How can a binder's loops grip a surface where greasy and aromatic side chains lie among charged groups and exposed backbone? Covering the former is generally favorable, but burying the latter costs energy unless they find partners. That was the problem posed by the strands and loops of a DUF3024 domain-containing protein from Burkholderiales.

The target sequence was: MQAAAPDRHDAPARSRVVELDGARIRRALRERRRYRYVQPRVRRLGLGWLVSSPNCSRNIDPLGGEIPVAWLVPASHGCWLLHAHDHAQGCWVLKAAGVTLAQALQQVCEDPRREFWP

The starting binder, a 121-residue nanobody, was: EVQLVESGGGLVQPGGSLRLSCAASGFTFSSGSYIGWVRRAPGKGEELVAYIVPRVGALDYADSVKGRFTISADISKNTAYLQMNSLRVEDTAVYYCAKVGLRGGSLSYHWGQGTLVTVSS

A model of the two together, with the target as the first chain:
């Protein structure tokens, strides 16, 4: 069993586009509708990006700390996959595929059904 | 219980081809799961070389294999494939099929046993 997290699984030839994606995600999150008083974090995770947020109220995780919010994974043809974390069940749910990064970020930021920022 | 069984590895000369198979049980490809091929070369860490999400048809490749490797899946057989063409010595590695998910803020994998691919003249 080799279940180590691959957060050190660097892409062998990092491109400018990948690094710009991280910056673009961070910028878009500044315009999110909810929880603007916390500072979310964006980091590489696998071939994609994990968005996490401080859990100051501890209503999601009784231990406090950071909670996972979104996982954004690039795919071919400029498309992206967007996942939300179901905090009650502790699992990730695919919310969108075949969308642009801008479209995925709009869903995370507007979050009309509180799927990302409960 | 999630199980993944890889096959198709072997010894091949540079420029050759191999096709790896990954038969999955304990979950279905229709569930939206990520299926990836991860390789580990001697003395090196793990590299996710390709993934597919069979339910929606999304896929991508690491730059190191783009244009040479093709990932595919047959949902009815619950099996994923990696067609490896134009093989190079640096492709030598143990190749693992993995169900890729997240647990909290970390990637989680269910791995198979791996299949060895050796590219050597």
């Amino acid at each position: 069993m080799q279940a180590a997290a691959p957060d050190r699984h660097d892409a062998p030839a990092r491109s400018r586009v990948v690094e710009l994606d991280g910056a673009r995600i961070r910028r878009a999150l500044r315009e999110r509708r909810r929880y603007r008083y916390v500072q979310p974090r964006v980091r590489r995770l696998g071939l994609g990006w994990l968005v996490s947020s401080p859990n100051c109220s501890r209503n999601i995780d009784p231990l406090g700390g950071e909670i996972p919010v979104a996982w954004l994974v690039p795919a071919s043809h400029g498309c992206w996959l967007l996942h939300a974390h179901d905090h009650a069940q502790g699992c990730w749910v695919l919310k969108a595929a075949g969308v642009t990064l801008a479209q995925a970020l709009q869903q995370v930021c507007e979050d009309p059904r509180r799927e990302f920022w409960p | 219980e999630v199980q993944l069984v890889e096959s198709g590895g072997g010894l091949v000369q540079p420029g050759g081809s191999l096709r790896l198979s990954c038969a999955a049980s304990g979950f279905t490809f229709s569930s939206g799961s990520y299926i990836g091929w991860v390789r580990r070369a001697p003395g090196k860490g793990e590299e996710l070389v390709a993934y597919i999400v069979p339910r929606v048809g999304a896929l991508d490749y690491a730059d190191s294999v783009k244009g040479r490797f093709t990932i595919s899946a047959d949902i009815s057989k619950n099996t994923a494939y990696l067609q490896m063409n134009s093989l190079r010595v640096e492709d030598t590695a143990v190749y693992y099929c993995a169900k890729v998910g997240l647990r909290g803020g970390s990637l989680s994998y269910h791995w198979g046993q791996g299949t060895l691919v050796t590219v050597s003249s």

All structures and mutation effects were inferred from computational predictions, not measured. Residues are numbered sequentially along each chain, without an antibody numbering scheme.

The first mutation, G105F in CDR3, was predicted to make the binder far more potent than the starting design. The backbone hydrogen bond to target R43 survived, while the new ring lay against target L50, S52, E66, I67 and P68. Covering a patch that glycine could not reach probably helped, although the pose also shifted. This mutant became the current lead.

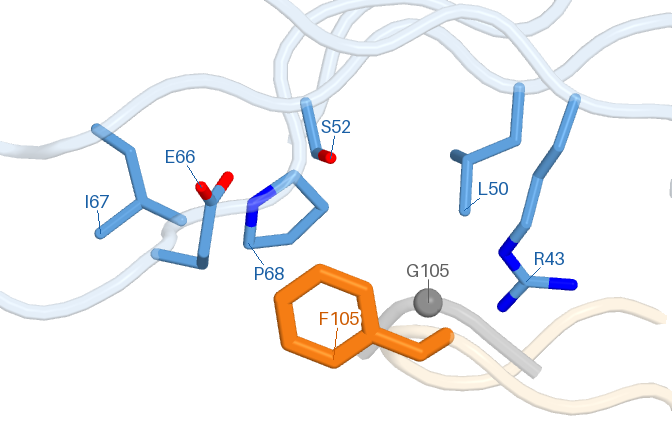
G105F is shown with target R43, L50, S52, E66, I67 and P68, with the old residue gray, the new orange and the target's blue. Here and below, any dashes link polar atoms that lie close in one sampled model; the text follows the consensus of the predictions, so the two can differ.

The computed effect of Y109W in CDR3 was an improvement on the current lead. Tyrosine had touched target A5, whereas tryptophan met A11 in an altered pose. The broader ring may have suited the target's N-terminal stretch better. Y109W was carried forward with G105F.

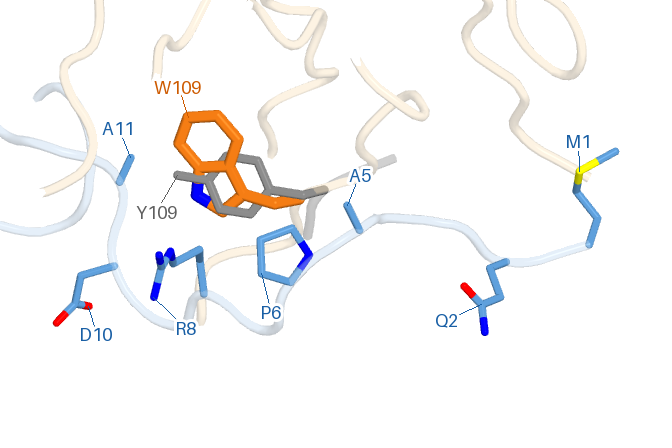
Y109W is shown with target A5, P6, R8, D10 and A11.

The reversion F105G was expected to come out behind the current lead. Without the ring, contacts with target S52, E66, I67 and P68 faded or vanished, and the bond to R43 went too. This supported the value of a side chain here.

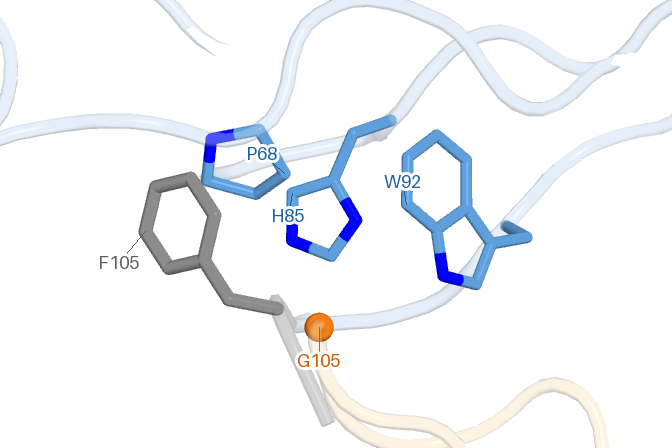
F105G is shown near target P68, H85 and W92, with the old binder laid onto the new pose.

The CDR2 mutant Y51Q looked, in prediction, like a far worse binder than the current lead. Tyrosine had rested on target L47 and hydrogen-bonded to the backbone of P74, while glutamine only grazed L47. Binder A58 and D60 lost their packing, although binder L59 gained contact with target A75. Glutamine apparently could not replace a ring bearing a well-placed hydroxyl.

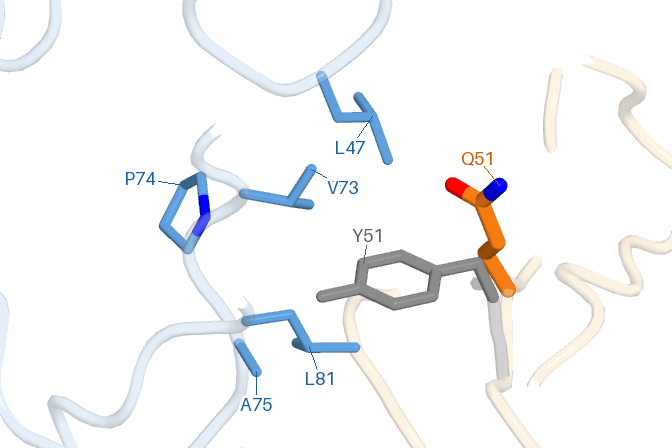
Y51Q is shown with target L47, V73, P74, A75 and L81.

L102I in CDR3 was predicted to leave the binder about as potent as the current lead. Both isomers contacted target L45, W71 and W92, suggesting that this hydrophobic patch accepted either branching pattern. A salt bridge from binder D60 to target R14 disappeared without evident cost. Leucine was retained.

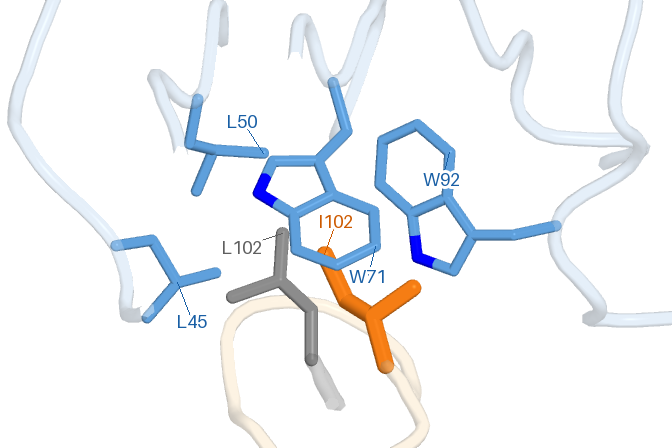
L102I is shown with target L45, L50, W71 and W92.

The modelled effect of V56M in CDR2 was a large reduction in binding against the current lead. Methionine touched target L94 and A97 just as valine had, so the contacts did not explain the drop. A compact side chain may simply have fitted better.

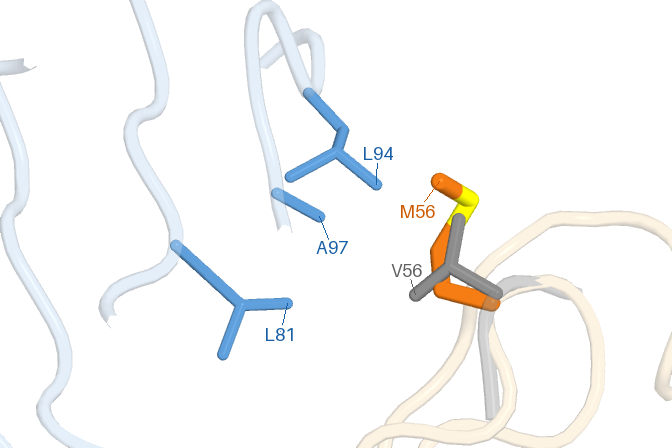
V56M is shown with target L81, L94 and A97.

R55G, also in CDR2, was expected to trail the current lead. Arginine had only brushed target L94, and glycine made no lasting contact, but neighboring binder V56 lost its hold on target A97. The cost may have been indirect, through a change in the loop's shape.

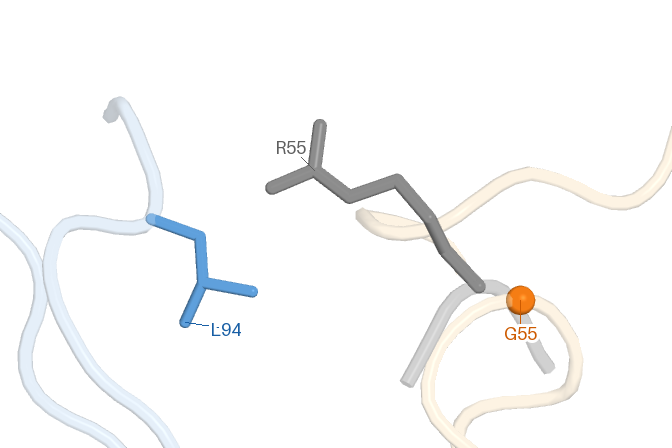
R55G is shown with target L94.

The CDR3 mutant S106R looked neither better nor worse than the current lead in predicted binding. Serine had skimmed target L45, and arginine found no steady partner, which suggested a peripheral position. The mutation was not kept.

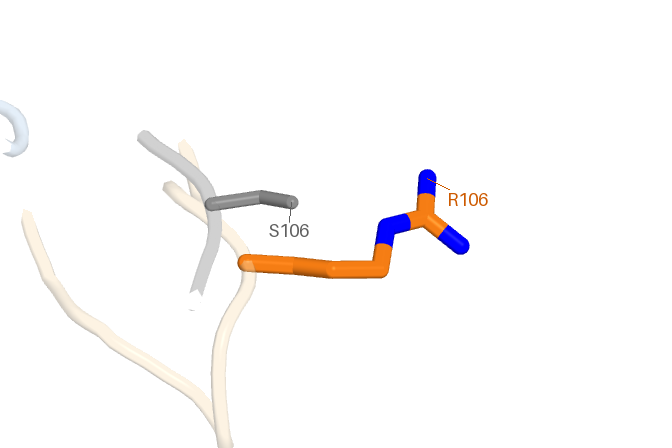
S106R is shown with no target residue close enough to draw.

L102Y was predicted to render the binder less potent than the current lead. Tyrosine kept target W71 and W92 but lost L45. Nearby, the backbone of binder G104 gained a hydrogen bond to target H85, while that of F105 lost its bond to target R43. A flat ring seemed to fit the patch less well than a branched aliphatic chain.

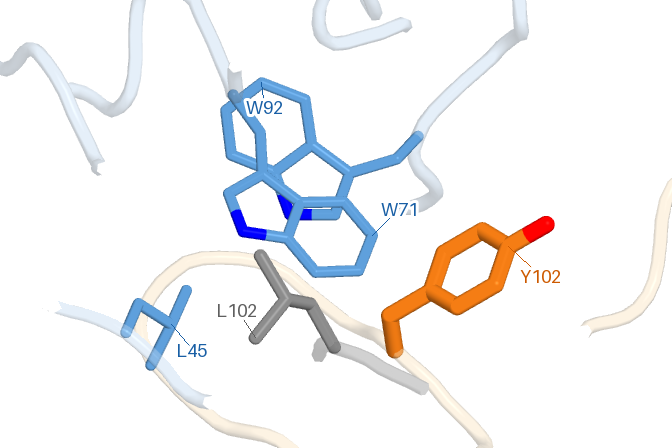
L102Y is shown with target L45, W71 and W92.

The joint effect of G104L and W109L in CDR3 was a steep fall in computed binding relative to the current lead. Previously, the G104 backbone had bonded to target W92, and W109 had touched target A11. The mutant could not be placed reliably on the target, so its contacts were unknown, and neither mutation could be blamed alone.

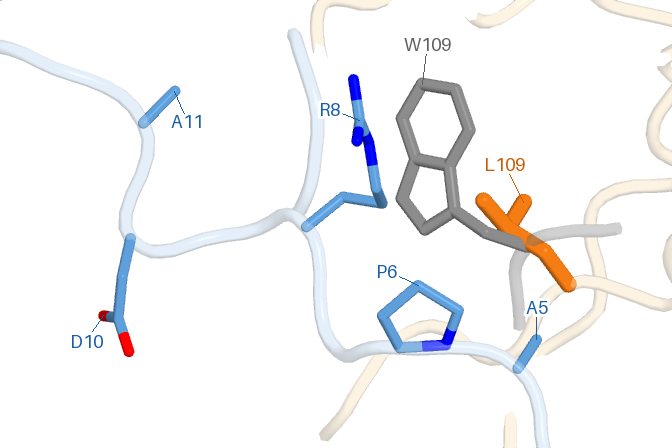
W109L is shown with target A5, P6, R8, D10 and A11.

V53I in CDR2 was expected to finish far behind the current lead. Valine had sat against target L81, yet the larger isoleucine hardly touched it, and binder V56 lost target A97. One extra methylene may have pushed a closely fitted loop out of place.

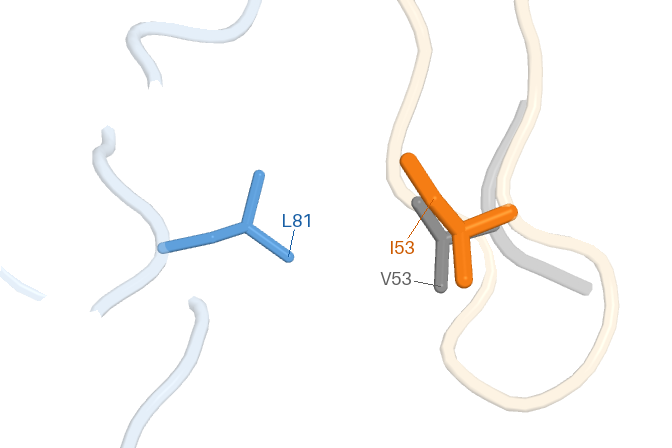
V53I is shown with target L81.

The mutant combining R55Y and W109M was modelled as a much poorer binder than the current lead. The light touch on target L94 and the packing against target A11 both disappeared, neither new side chain found a stable partner, and the pose moved. Their separate effects could not be resolved.

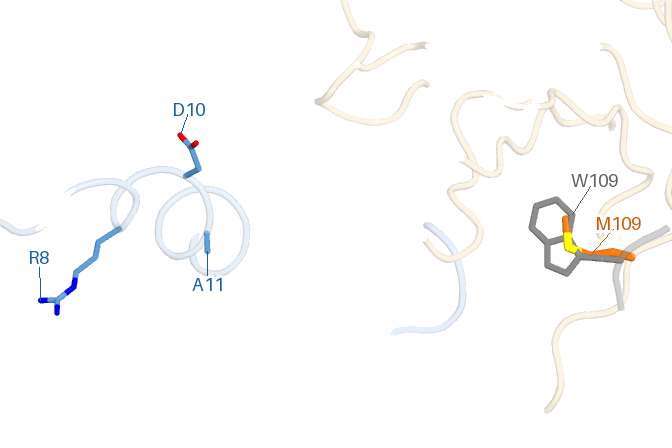
W109M is shown with target R8, D10 and A11.

R55W with L59Q, both in CDR2, was predicted to make the binder far less potent than the current lead. Position 59 kept its hydrogen bonds to target S76, which used the binder's backbone. Tryptophan lost arginine's slight contact with target L94, the pose shifted, and binder D60 lost its salt bridge to target R14. Either mutation, or both, could have been responsible.

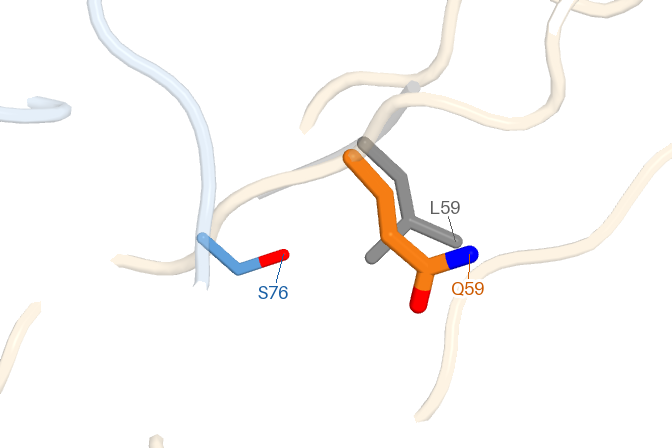
L59Q is shown with target S76.

The computed effect of L102Q, judged against the current lead, was a large loss of binding. Like tyrosine, glutamine kept target W71 and W92 but gave up L45. New contacts from binder G104 to target H85 and from binder L107 to target W71 did not compensate. A polar amide was probably costly in such greasy surroundings.

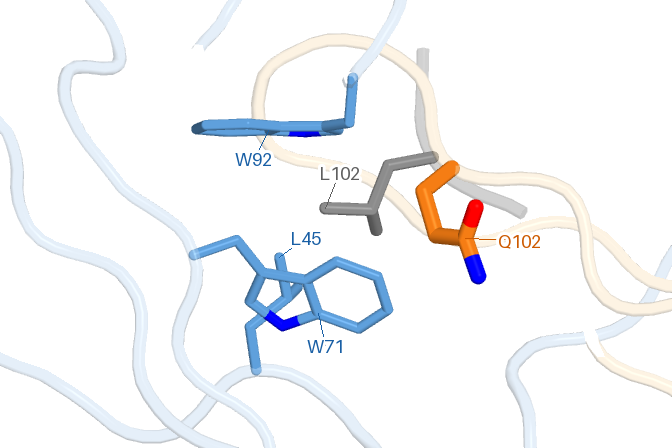
L102Q is shown with target L45, W71 and W92.

G104W was expected to fall far short of the current lead. The backbone bond to target W92 remained, and the indole added contacts with target P68, H85 and G90. Binder L107 and W109 also gained contacts, but F105 lost target S52. More contact did not mean a better fit, perhaps because the loop needed glycine's small size or backbone freedom.

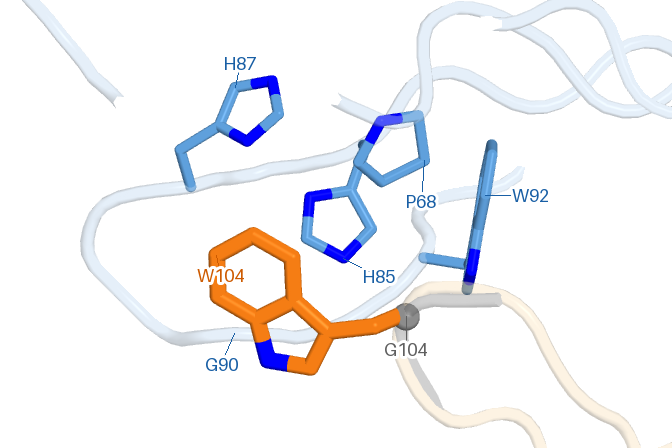
G104W is shown with target P68, H85, H87, G90 and W92.

The CDR3 mutant carrying G101E and L107F looked like a better binder than the current lead in prediction. Position 101 made no steady contact before or after. Leucine had touched target A11, L45 and G46, whereas phenylalanine covered L45, G46, L47 and W71. Binder W109 also reached target L47, while F105 lost its bond to target R43. Fuller hydrophobic packing was a plausible cause, but neither mutation was tried alone. Both were carried forward.

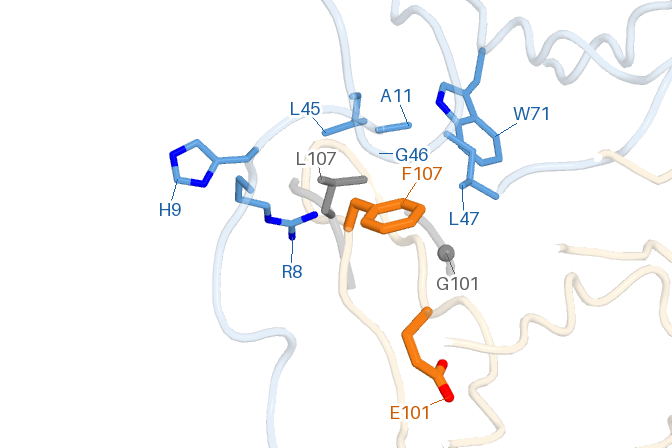
G101E and L107F are shown with target A11, L45, G46, L47 and W71.

R55N together with F105G was predicted to leave the binder much less potent than the current lead. Arginine had grazed target L94, and phenylalanine had covered target L50, S52 and E66 through P68. No dependable pose emerged for the mutant. The result agreed with the earlier reversion, though R55N may also have contributed.

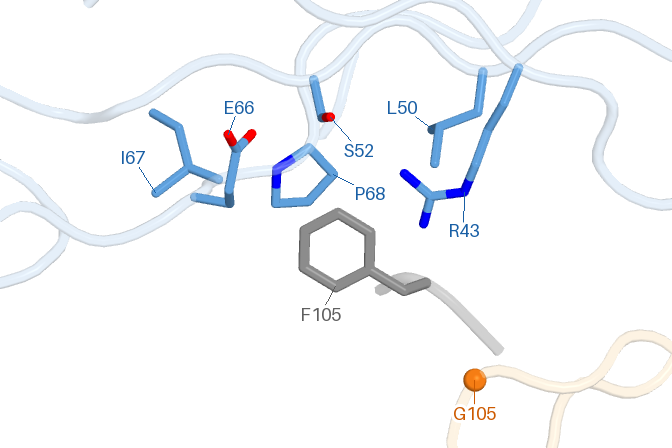
F105G is shown with target R43, L50, S52, E66, I67 and P68, with the mutant laid onto the earlier design's pose.

The modelled effect of V56Y in CDR2 with S108Q in CDR3 was a large reduction in binding from the current lead. Tyrosine kept valine's partners, target L94 and A97, while glutamine lost serine's faint contact with target R8. Binder framework residue W111 also left target P6. Excess bulk at 56 would have matched the V56M result, but this pair did not isolate it.

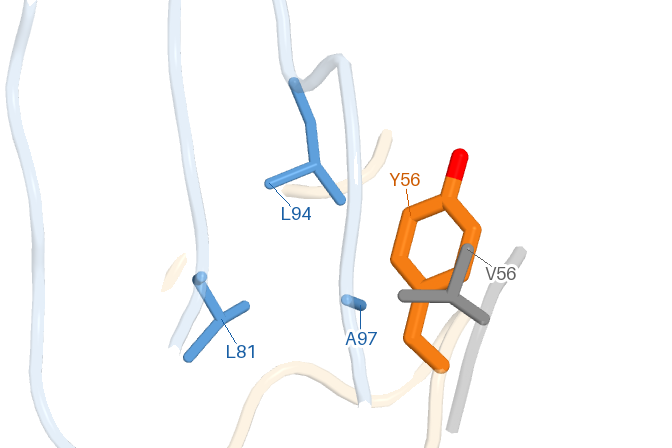
V56Y is shown with target L81, L94 and A97.

The best design overall carried G101E, G105F, L107F and Y109W. It was predicted to bind far better than the start, with a confidently modelled interface.

Its sequence was: EVQLVESGGGLVQPGGSLRLSCAASGFTFSSGSYIGWVRRAPGKGEELVAYIVPRVGALDYADSVKGRFTISADISKNTAYLQMNSLRVEDTAVYYCAKVELRGFSFSWHWGQGTLVTVSS

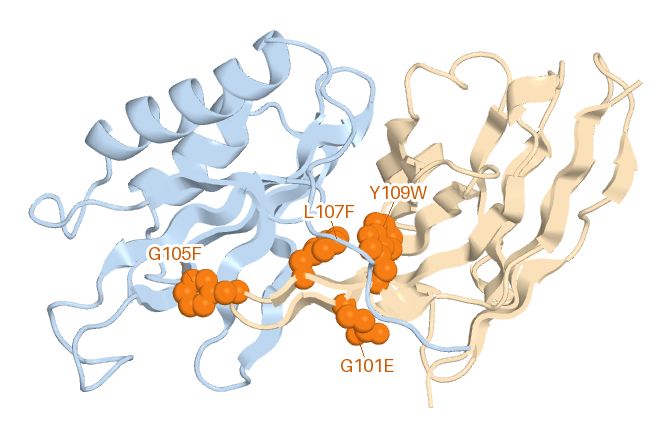
The final complex is shown with the target pale blue, the binder pale orange and the side chains changed from the start as orange spheres.

For this target, the predictions favored a CDR3 that spread hydrophobic side chains over the strands. That meant phenylalanine at 105 against target L50, S52 and E66 through P68, and leucine or isoleucine at 102 against target L45, W71 and W92. Tryptophan was preferred at 109, as was phenylalanine at 107 when accompanied by E101, and both rings ended up against target L47.

In CDR2, they favored tyrosine at 51, arginine at 55, and compact valines at 53 and 56 facing target L81, L94 and A97. Hydrogen bonds from binder Y34 to target H83 and from the backbones of binder L59 and G104 to target S76 and W92 accompanied this packing. The changes to avoid were extra bulk at binder positions 53, 56 or 104, a polar group at 102, glycine at 55, and loss of the ring at 51 or 105.